Engineer: A tryptophan on one of the target's helices marks this site, along with a short strand near the start of the chain. The target is a GntR family transcriptional regulator from Weissella, possibly just one domain.

Its sequence is: MVPQSGTYIAKVDLQIAEQARYAREQIEPQIMRDALTRLTPADLDWLDNLLVEQATDANETATFFARDEAFHQFFYERTGHELLWRWLKDLSKQLDRFRWLRVASQRLDWQALIAEHQAILTALRHDDADTAYRIAHTHLQHMIADQLAVIASYPDYF

The starting minibinder, our first template, is: SGELIYYELTDEDGEIIATRIEKPYEEIVPISEDLFLFFVEIALLKESGLVFMAFETEEEAEEALEKLAKKYRVKIIN

Predicted starting complex, target first:
């Protein structure tokens, strides 16, 4: 406990963040694979536009992450898993706080994130559910990437 | 110094809710003003919390919360 006036945050709980990442890694790639038979051409166009808007707003951090979240959320909604999304969103608060520090340390590659989303969408347009699954799985494994570097930049926050 | 005065910051519909608490039940660490404001702005987009202010006196608390209210919409709950 620090006995001074000032501004404070709770330490980032990487064990909770990792549990959220793990849960999404196990669930979300399957949801994206299942979406192949549920997405209409209009749904795919909506996702394409979202990615175009996300690329345009790359320097607007909060908006960028809102669109990133909307991309993933859309698949849960179109496959009838909106309640599951809400539960995972609640679990993701620590994961999101880690990702914000990753941005603050300038270690998040915005273009790579968008490219991974584009690759998922391309796989779905080509009826390649297994490739969509694989890309999504790898994408979610990378959500806590640069963990050691972020901790080194902000050792007191963990 | 004696006991500190704590406020937890949360977001409700784009308004910062500064709620007075007896003490944080999370381990807290000091954060730079730049990162504090960064987290405050992010909290307005997500209902995350986990951002706090601490003060030695009632006067310090009032001044700091008033300064914050000049930049954001703030509701204080004592």

Analyst: That tryptophan is Trp100. The binder's first helix lies against it, while binder strands pair with the target's Gly6 to Lys11 stretch. Every structure and outcome here is computed, with no affinity measured.

Engineer: The first step makes Pro24→Met and Phe55→Met in the binder. Loop residue Pro24 has no lasting target contact, and Phe55, on a strand, only grazes the target's Ser5.

Analyst: Predicted binding is sharply reduced, and no reliable pose emerges. Such sparse contacts don't explain the loss; either residue might support the binder's own fold.

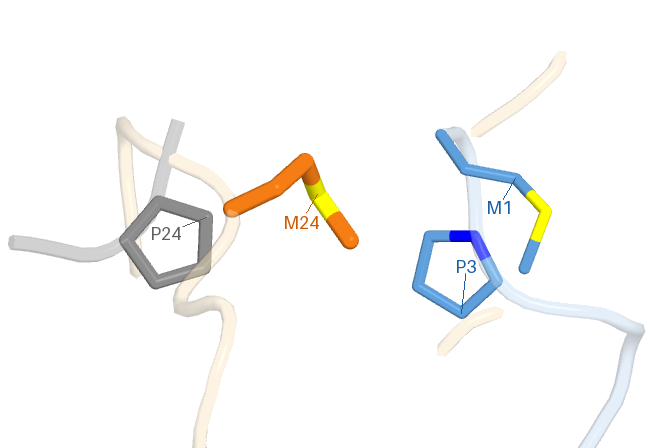
Pro24→Met near target Met1 and Pro3, with the old side chain gray, the new one orange and target residues blue. Each close-up shows one of several predicted models, with close polar atoms joined by dashes; the text goes by what most predictions agree on, which may be fewer bonds.

Engineer: What about Val51→Ile with Phe55→Pro? Val51 shares a strand with Phe55 and brushes the target's Tyr8 and Ile9.

Analyst: The pair greatly reduces predicted binding and leaves the placement uncertain. Proline lacks a backbone NH and could distort this pairing strand, though the mutations aren't separated.

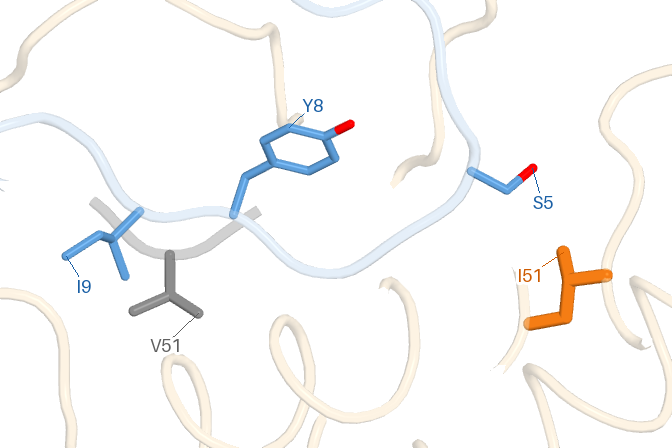
Val51→Ile overlaid on the template's pose, near target Ser5, Tyr8 and Ile9.

Engineer: Next are Glu27→Asn and Ile31→Val, both in loops. Glu27 makes a salt bridge and backbone bond with target Lys11. Ile31 hydrogen-bonds through its backbone to target Thr7 and packs against Thr7, Tyr8, Ile9 and Tyr157.

Analyst: Predicted binding is essentially unchanged, so the template stays. Asn27 keeps only the backbone bond, while Val31 retains all of isoleucine's contacts. The salt bridge seems dispensable, and valine, also branched and nonpolar, appears an adequate substitute.

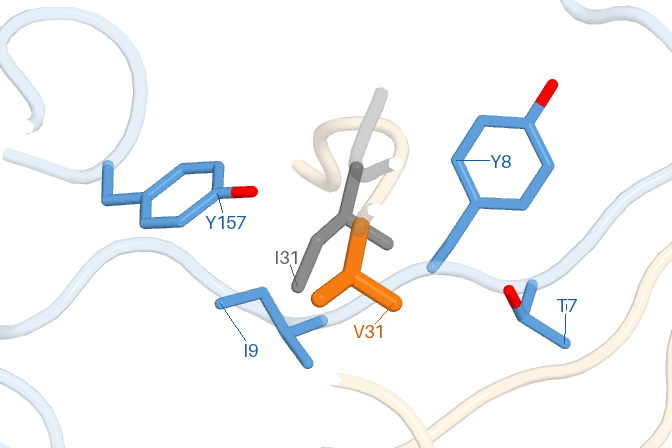
Ile31→Val with target Thr7, Tyr8, Ile9 and Tyr157.

Engineer: And Ile31→Asp alone, against that same target patch?

Analyst: That leaves predicted binding heavily reduced, without a trustworthy pose. Burying a carboxylate among largely nonpolar groups probably strips away its water with little compensation.

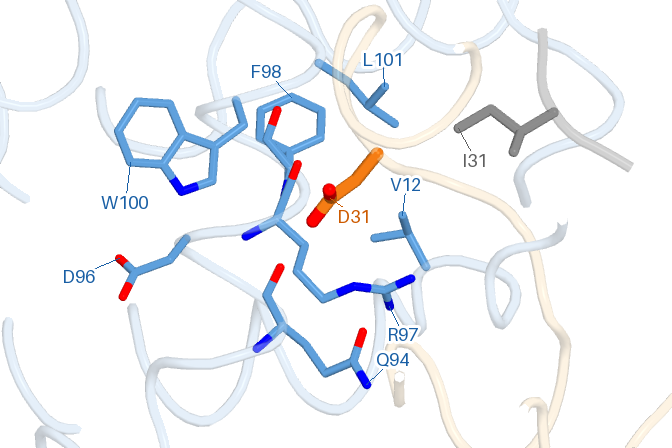
Ile31→Asp overlaid on the template's pose, with target residues including Arg97, Trp100 and Leu101.

Engineer: Now Ile42→Tyr and Lys46→Pro. Ile42, on the first helix, rests on target Trp100. Lys46, in the following loop, touches that ring too and forms salt bridges with target Glu69 and Asp96.

Analyst: Predicted binding is much reduced, and the complex is unresolved. Proline removes the charge and constrains the backbone, while tyrosine adds bulk and a hydroxyl. Either could be responsible.

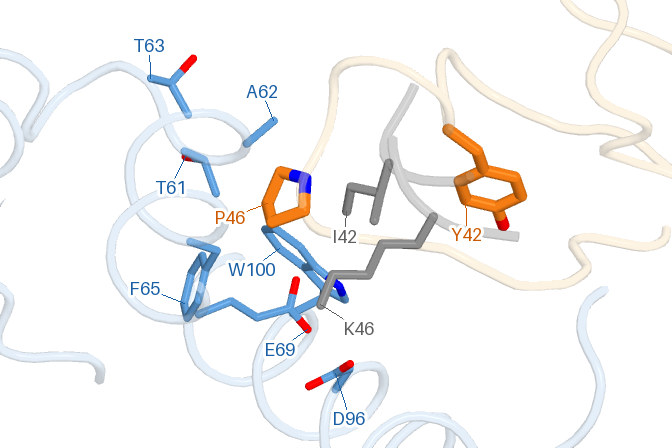
Lys46→Pro and Ile42→Tyr overlaid on the template's pose, near target Glu69, Asp96 and Trp100.

Engineer: How does Ile42→Phe fare by itself, at that Trp100 contact?

Analyst: It improves predicted binding and becomes the template. Phe42 keeps Trp100 and also reaches the target's Asp96 and Arg97. A broad nonpolar ring probably covers this helical surface more fully. The preceding loss may therefore reflect the proline or the hydroxyl rather than ring size.

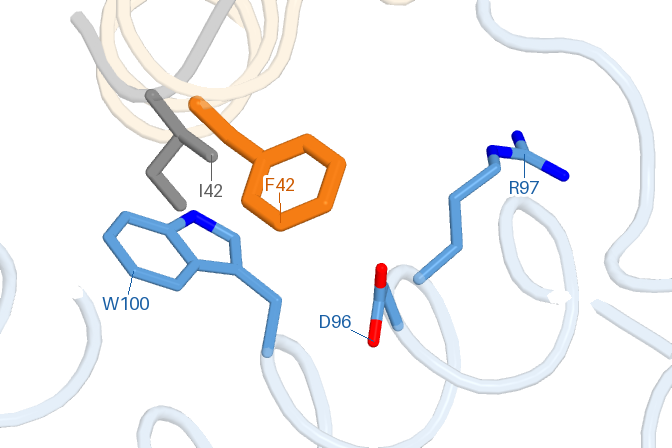
Ile42→Phe with target Asp96, Arg97 and Trp100.

Engineer: On that template, consider Ile28→Val and Phe39→Leu. Strand residue Ile28 lies against target Tyr8 and Ile9. Helix residue Phe39 touches target Ile9, Trp100 and Leu101.

Analyst: Together they leave predicted binding far reduced. Val28 keeps its partners, but Leu39 reaches only Trp100, and the binder's Phe52 also loses target Ile9. Phenylalanine may be needed to bridge the target's strand and helix, although this step doesn't isolate it.

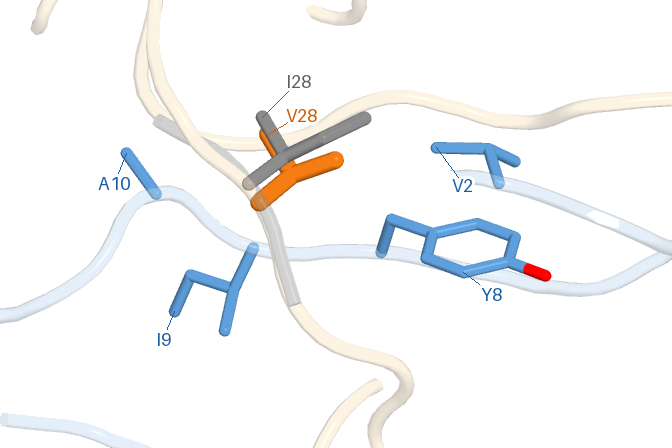
Ile28→Val with target Tyr8, Ile9 and Ala10.

Engineer: Then Val29→Leu with Phe42→Asn? Val29, on a strand, pairs its backbone with target Ile9 and contacts Lys11 and Tyr157. Phe42 covers target Asp96, Arg97 and Trp100.

Analyst: Here predicted binding is reduced. Leu29 adds packing against target Ile9 and Asp156, but binder Ile31 loses Tyr157. Asn42 leaves its helical patch and hydrogen-bonds to target Thr61. The new polar contact may be poor payment for the lost aromatic packing, though leucine could contribute too.

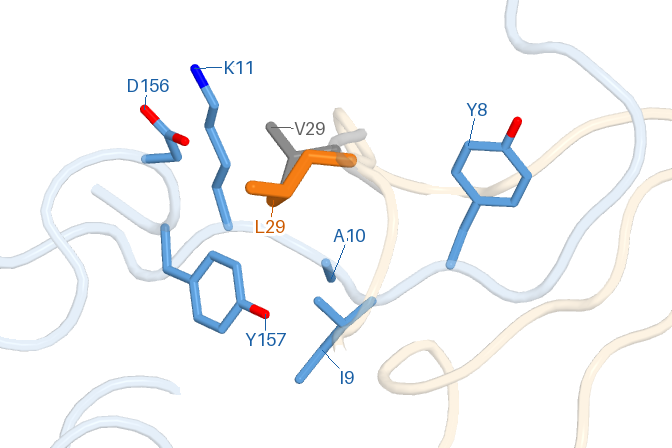
Val29→Leu with target Ile9, Lys11, Asp156 and Tyr157.

Engineer: Take Val29→Ile and Ile31→Met, where both original residues bond to the target's strand and touch its Tyr157.

Analyst: The result is strongly reduced predicted binding. Ile29 trades packing on target Lys11 for Ile9 and Asp156, Met31 keeps the same partners, and binder Phe52 loses Ile9. These modest shifts hardly explain the drop. Flexible, unbranched methionine might support the pairing less well.

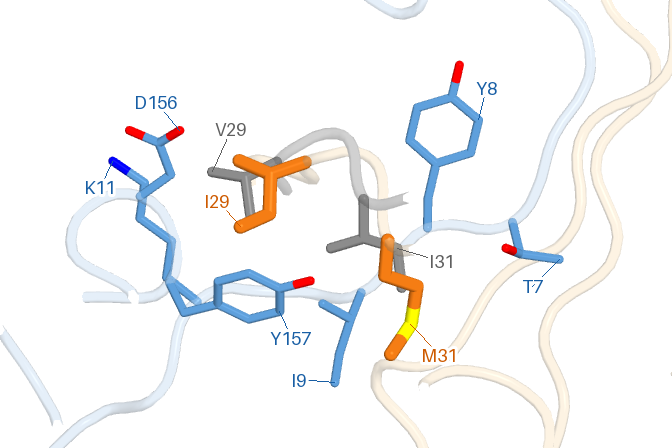
Val29→Ile and Ile31→Met with target Thr7, Ile9, Lys11 and Tyr157.

Engineer: What happens with Phe39→Tyr, where the ring meets target Ile9, Trp100 and Leu101?

Analyst: Predicted binding is severely reduced, with no dependable pose. Only a hydroxyl is added, suggesting a snug, nonpolar space. Taken with the leucine variant, this points to a need for both phenylalanine's reach and its nonpolar tip.

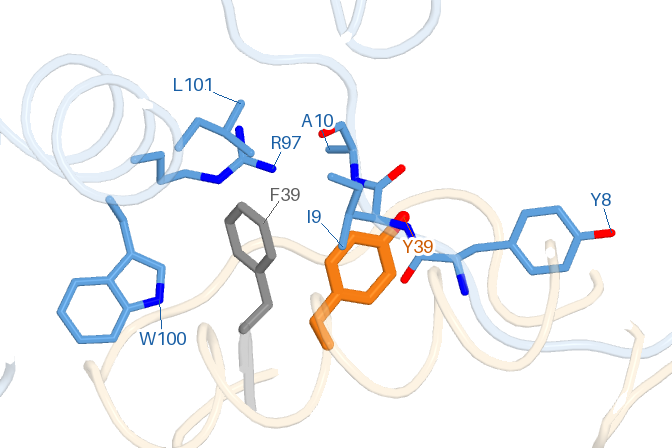
Phe39→Tyr overlaid on the template's pose, near target Ile9, Trp100 and Leu101.

Engineer: Next, Ile31→His and Leu50→Trp. Ile31 sits against the target's strand and Tyr157. Loop residue Leu50 pairs its backbone with target Ala10 and packs on Ala10 and Arg97.

Analyst: A large reduction in predicted binding follows, and the binder can't be placed with confidence. Histidine brings polarity and tryptophan considerable bulk, so either might disrupt strand pairing.

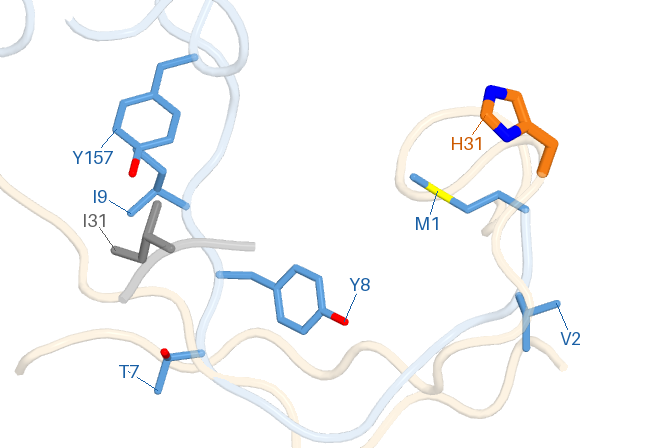
Ile31→His overlaid on the template's pose, near target Thr7, Tyr8, Ile9 and Tyr157.

Engineer: And Ala54→Trp? This strand alanine makes a backbone bond with target Gly6 and touches Tyr8.

Analyst: It reduces predicted binding. Trp54 keeps those contacts, hydrogen-bonds to Tyr8 and spreads over target Pro3, Gln4 and Ser5. However, binder Leu4 loses Pro3 and Gln4, and binder Phe38 loses target Ala104. The large ring seems to displace existing packing, so extra contacts needn't mean a better fit.

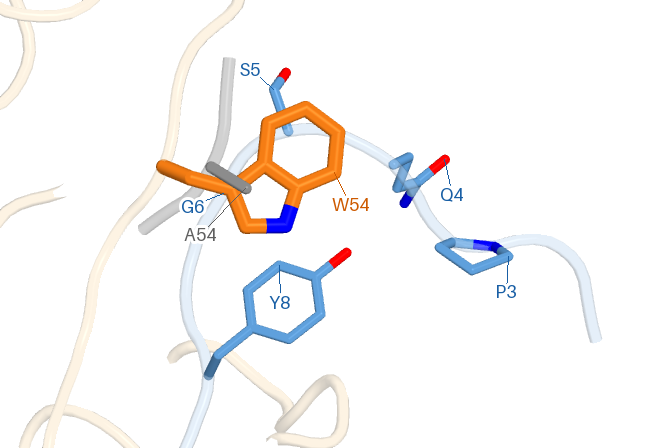
Ala54→Trp with target Pro3, Gln4, Ser5, Gly6 and Tyr8.

Engineer: Suppose we have Ile31→Met with Ala54→Glu. Both original residues touch target Tyr8 and bond to its strand.

Analyst: Predicted binding comes out greatly reduced, and no convincing pose forms. Methionine has appeared in a poor variant before, but never alone. Glutamate may also crowd a spot suited to a small side chain.

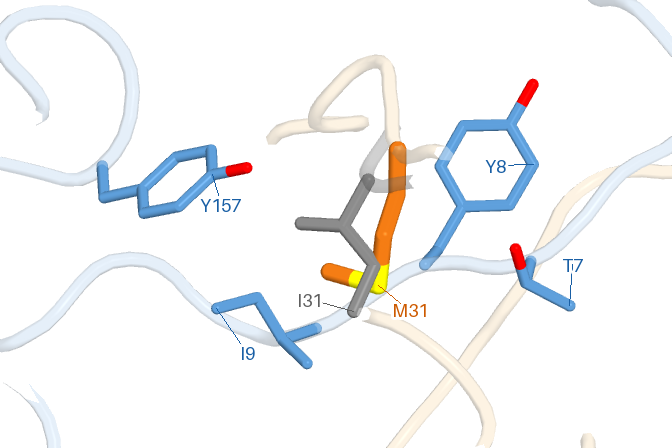
Ile31→Met overlaid on the template's pose, near target Thr7, Tyr8, Ile9 and Tyr157.

Engineer: How about Pro30→Ile and Leu50→Arg? Pro30, on a strand, leans on target Tyr8, and Leu50 on target Ala10 and Arg97.

Analyst: These steeply reduce predicted binding, leaving the arrangement in doubt. Arginine would put positive charge beside Arg97 and, like tryptophan, might overfill leucine's space. Losing proline's rigidity could matter as well.

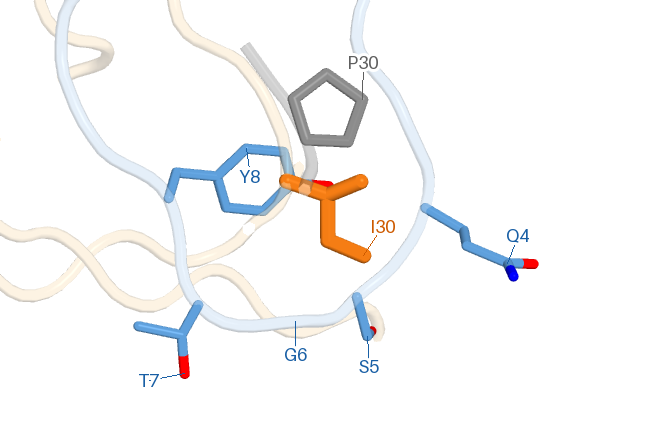
Pro30→Ile with target Gly6, Thr7 and Tyr8.

Engineer: Now Phe55→Asn on its own, replacing the ring that skims target Ser5.

Analyst: Predicted binding is drastically reduced, with no settled pose. Methionine, proline and asparagine here all accompany large losses, and this step isolates the position. Its faint target contact can't account for that, so Phe55 probably stabilizes the binder and holds the pairing strand in place.

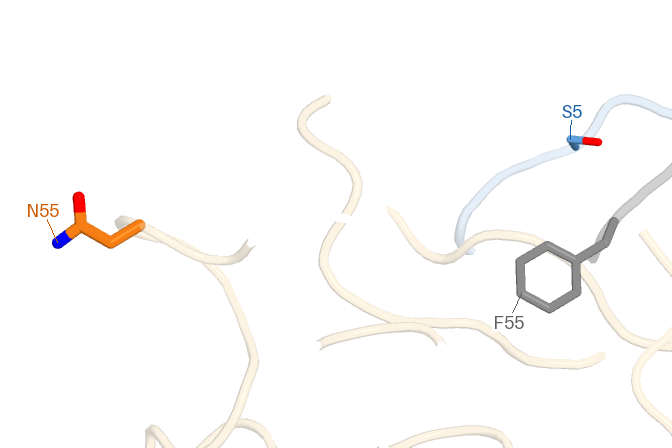
Phe55→Asn overlaid on the template's pose, near target Ser5.

Engineer: What of Ala43→Ile and Glu47→Asn? Ala43, on the first helix, has no persistent target contact, and loop residue Glu47 just reaches target Lys93.

Analyst: Predicted binding is improved, and both mutations enter the template. Ile43 still makes no stable target contact, while Asn47 hydrogen-bonds to target Lys89. Nearby, binder Ser48 meets target Lys93, Gly49 bonds through its backbone to Arg97, and Val51 packs against Ile9. The loop may seat better, perhaps helped by internal packing from isoleucine, but neither mutation can be credited alone.

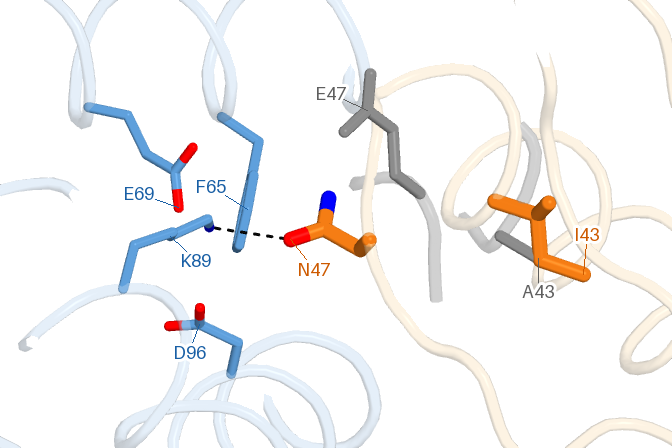
Glu47→Asn and Ala43→Ile with target Phe65, Glu69, Lys89 and Asp96.

Engineer: Which design is best overall?

Analyst: The one carrying Ile42→Phe, Ala43→Ile and Glu47→Asn. Its predicted binding is greatly improved over the start, and its interface is confidently modelled.

Its sequence is: SGELIYYELTDEDGEIIATRIEKPYEEIVPISEDLFLFFVEFILLKNSGLVFMAFETEEEAEEALEKLAKKYRVKIIN

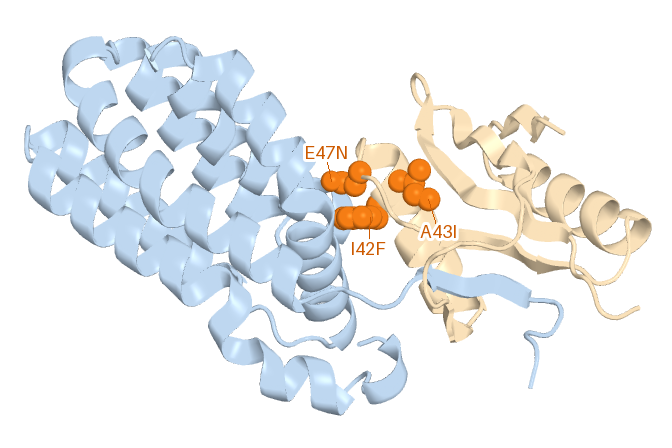
The whole final complex, with the target pale blue, the binder pale orange and side chains that differ from the start as orange spheres.

Engineer: So what does this target want from a binder?

Analyst: The predictions favor backbone pairing along the target's Gly6 to Lys11 stretch, through binder positions 27, 29, 31, 50, 52 and 54. They favor isoleucine or valine at 31 and small alanine at 54, and nothing tried betters Val29 or Leu50. Around target Trp100, they favor nonpolar rings: binder Phe39 bridging to target Ile9 and Leu101, and Phe42 covering Asp96 and Arg97, alongside the untested Phe38. Ile43 and Asn47 are favored as a pair, and Phe55 is worth keeping despite its slight contact.

They argue against charge at 31, a hydroxyl at 39, a large ring at 54 and a smaller residue at 55. With less certainty, since these came in pairs, they also disfavor methionine or histidine at 31, leucine at 39, asparagine at 42, proline at 46, and bulk or positive charge at 50.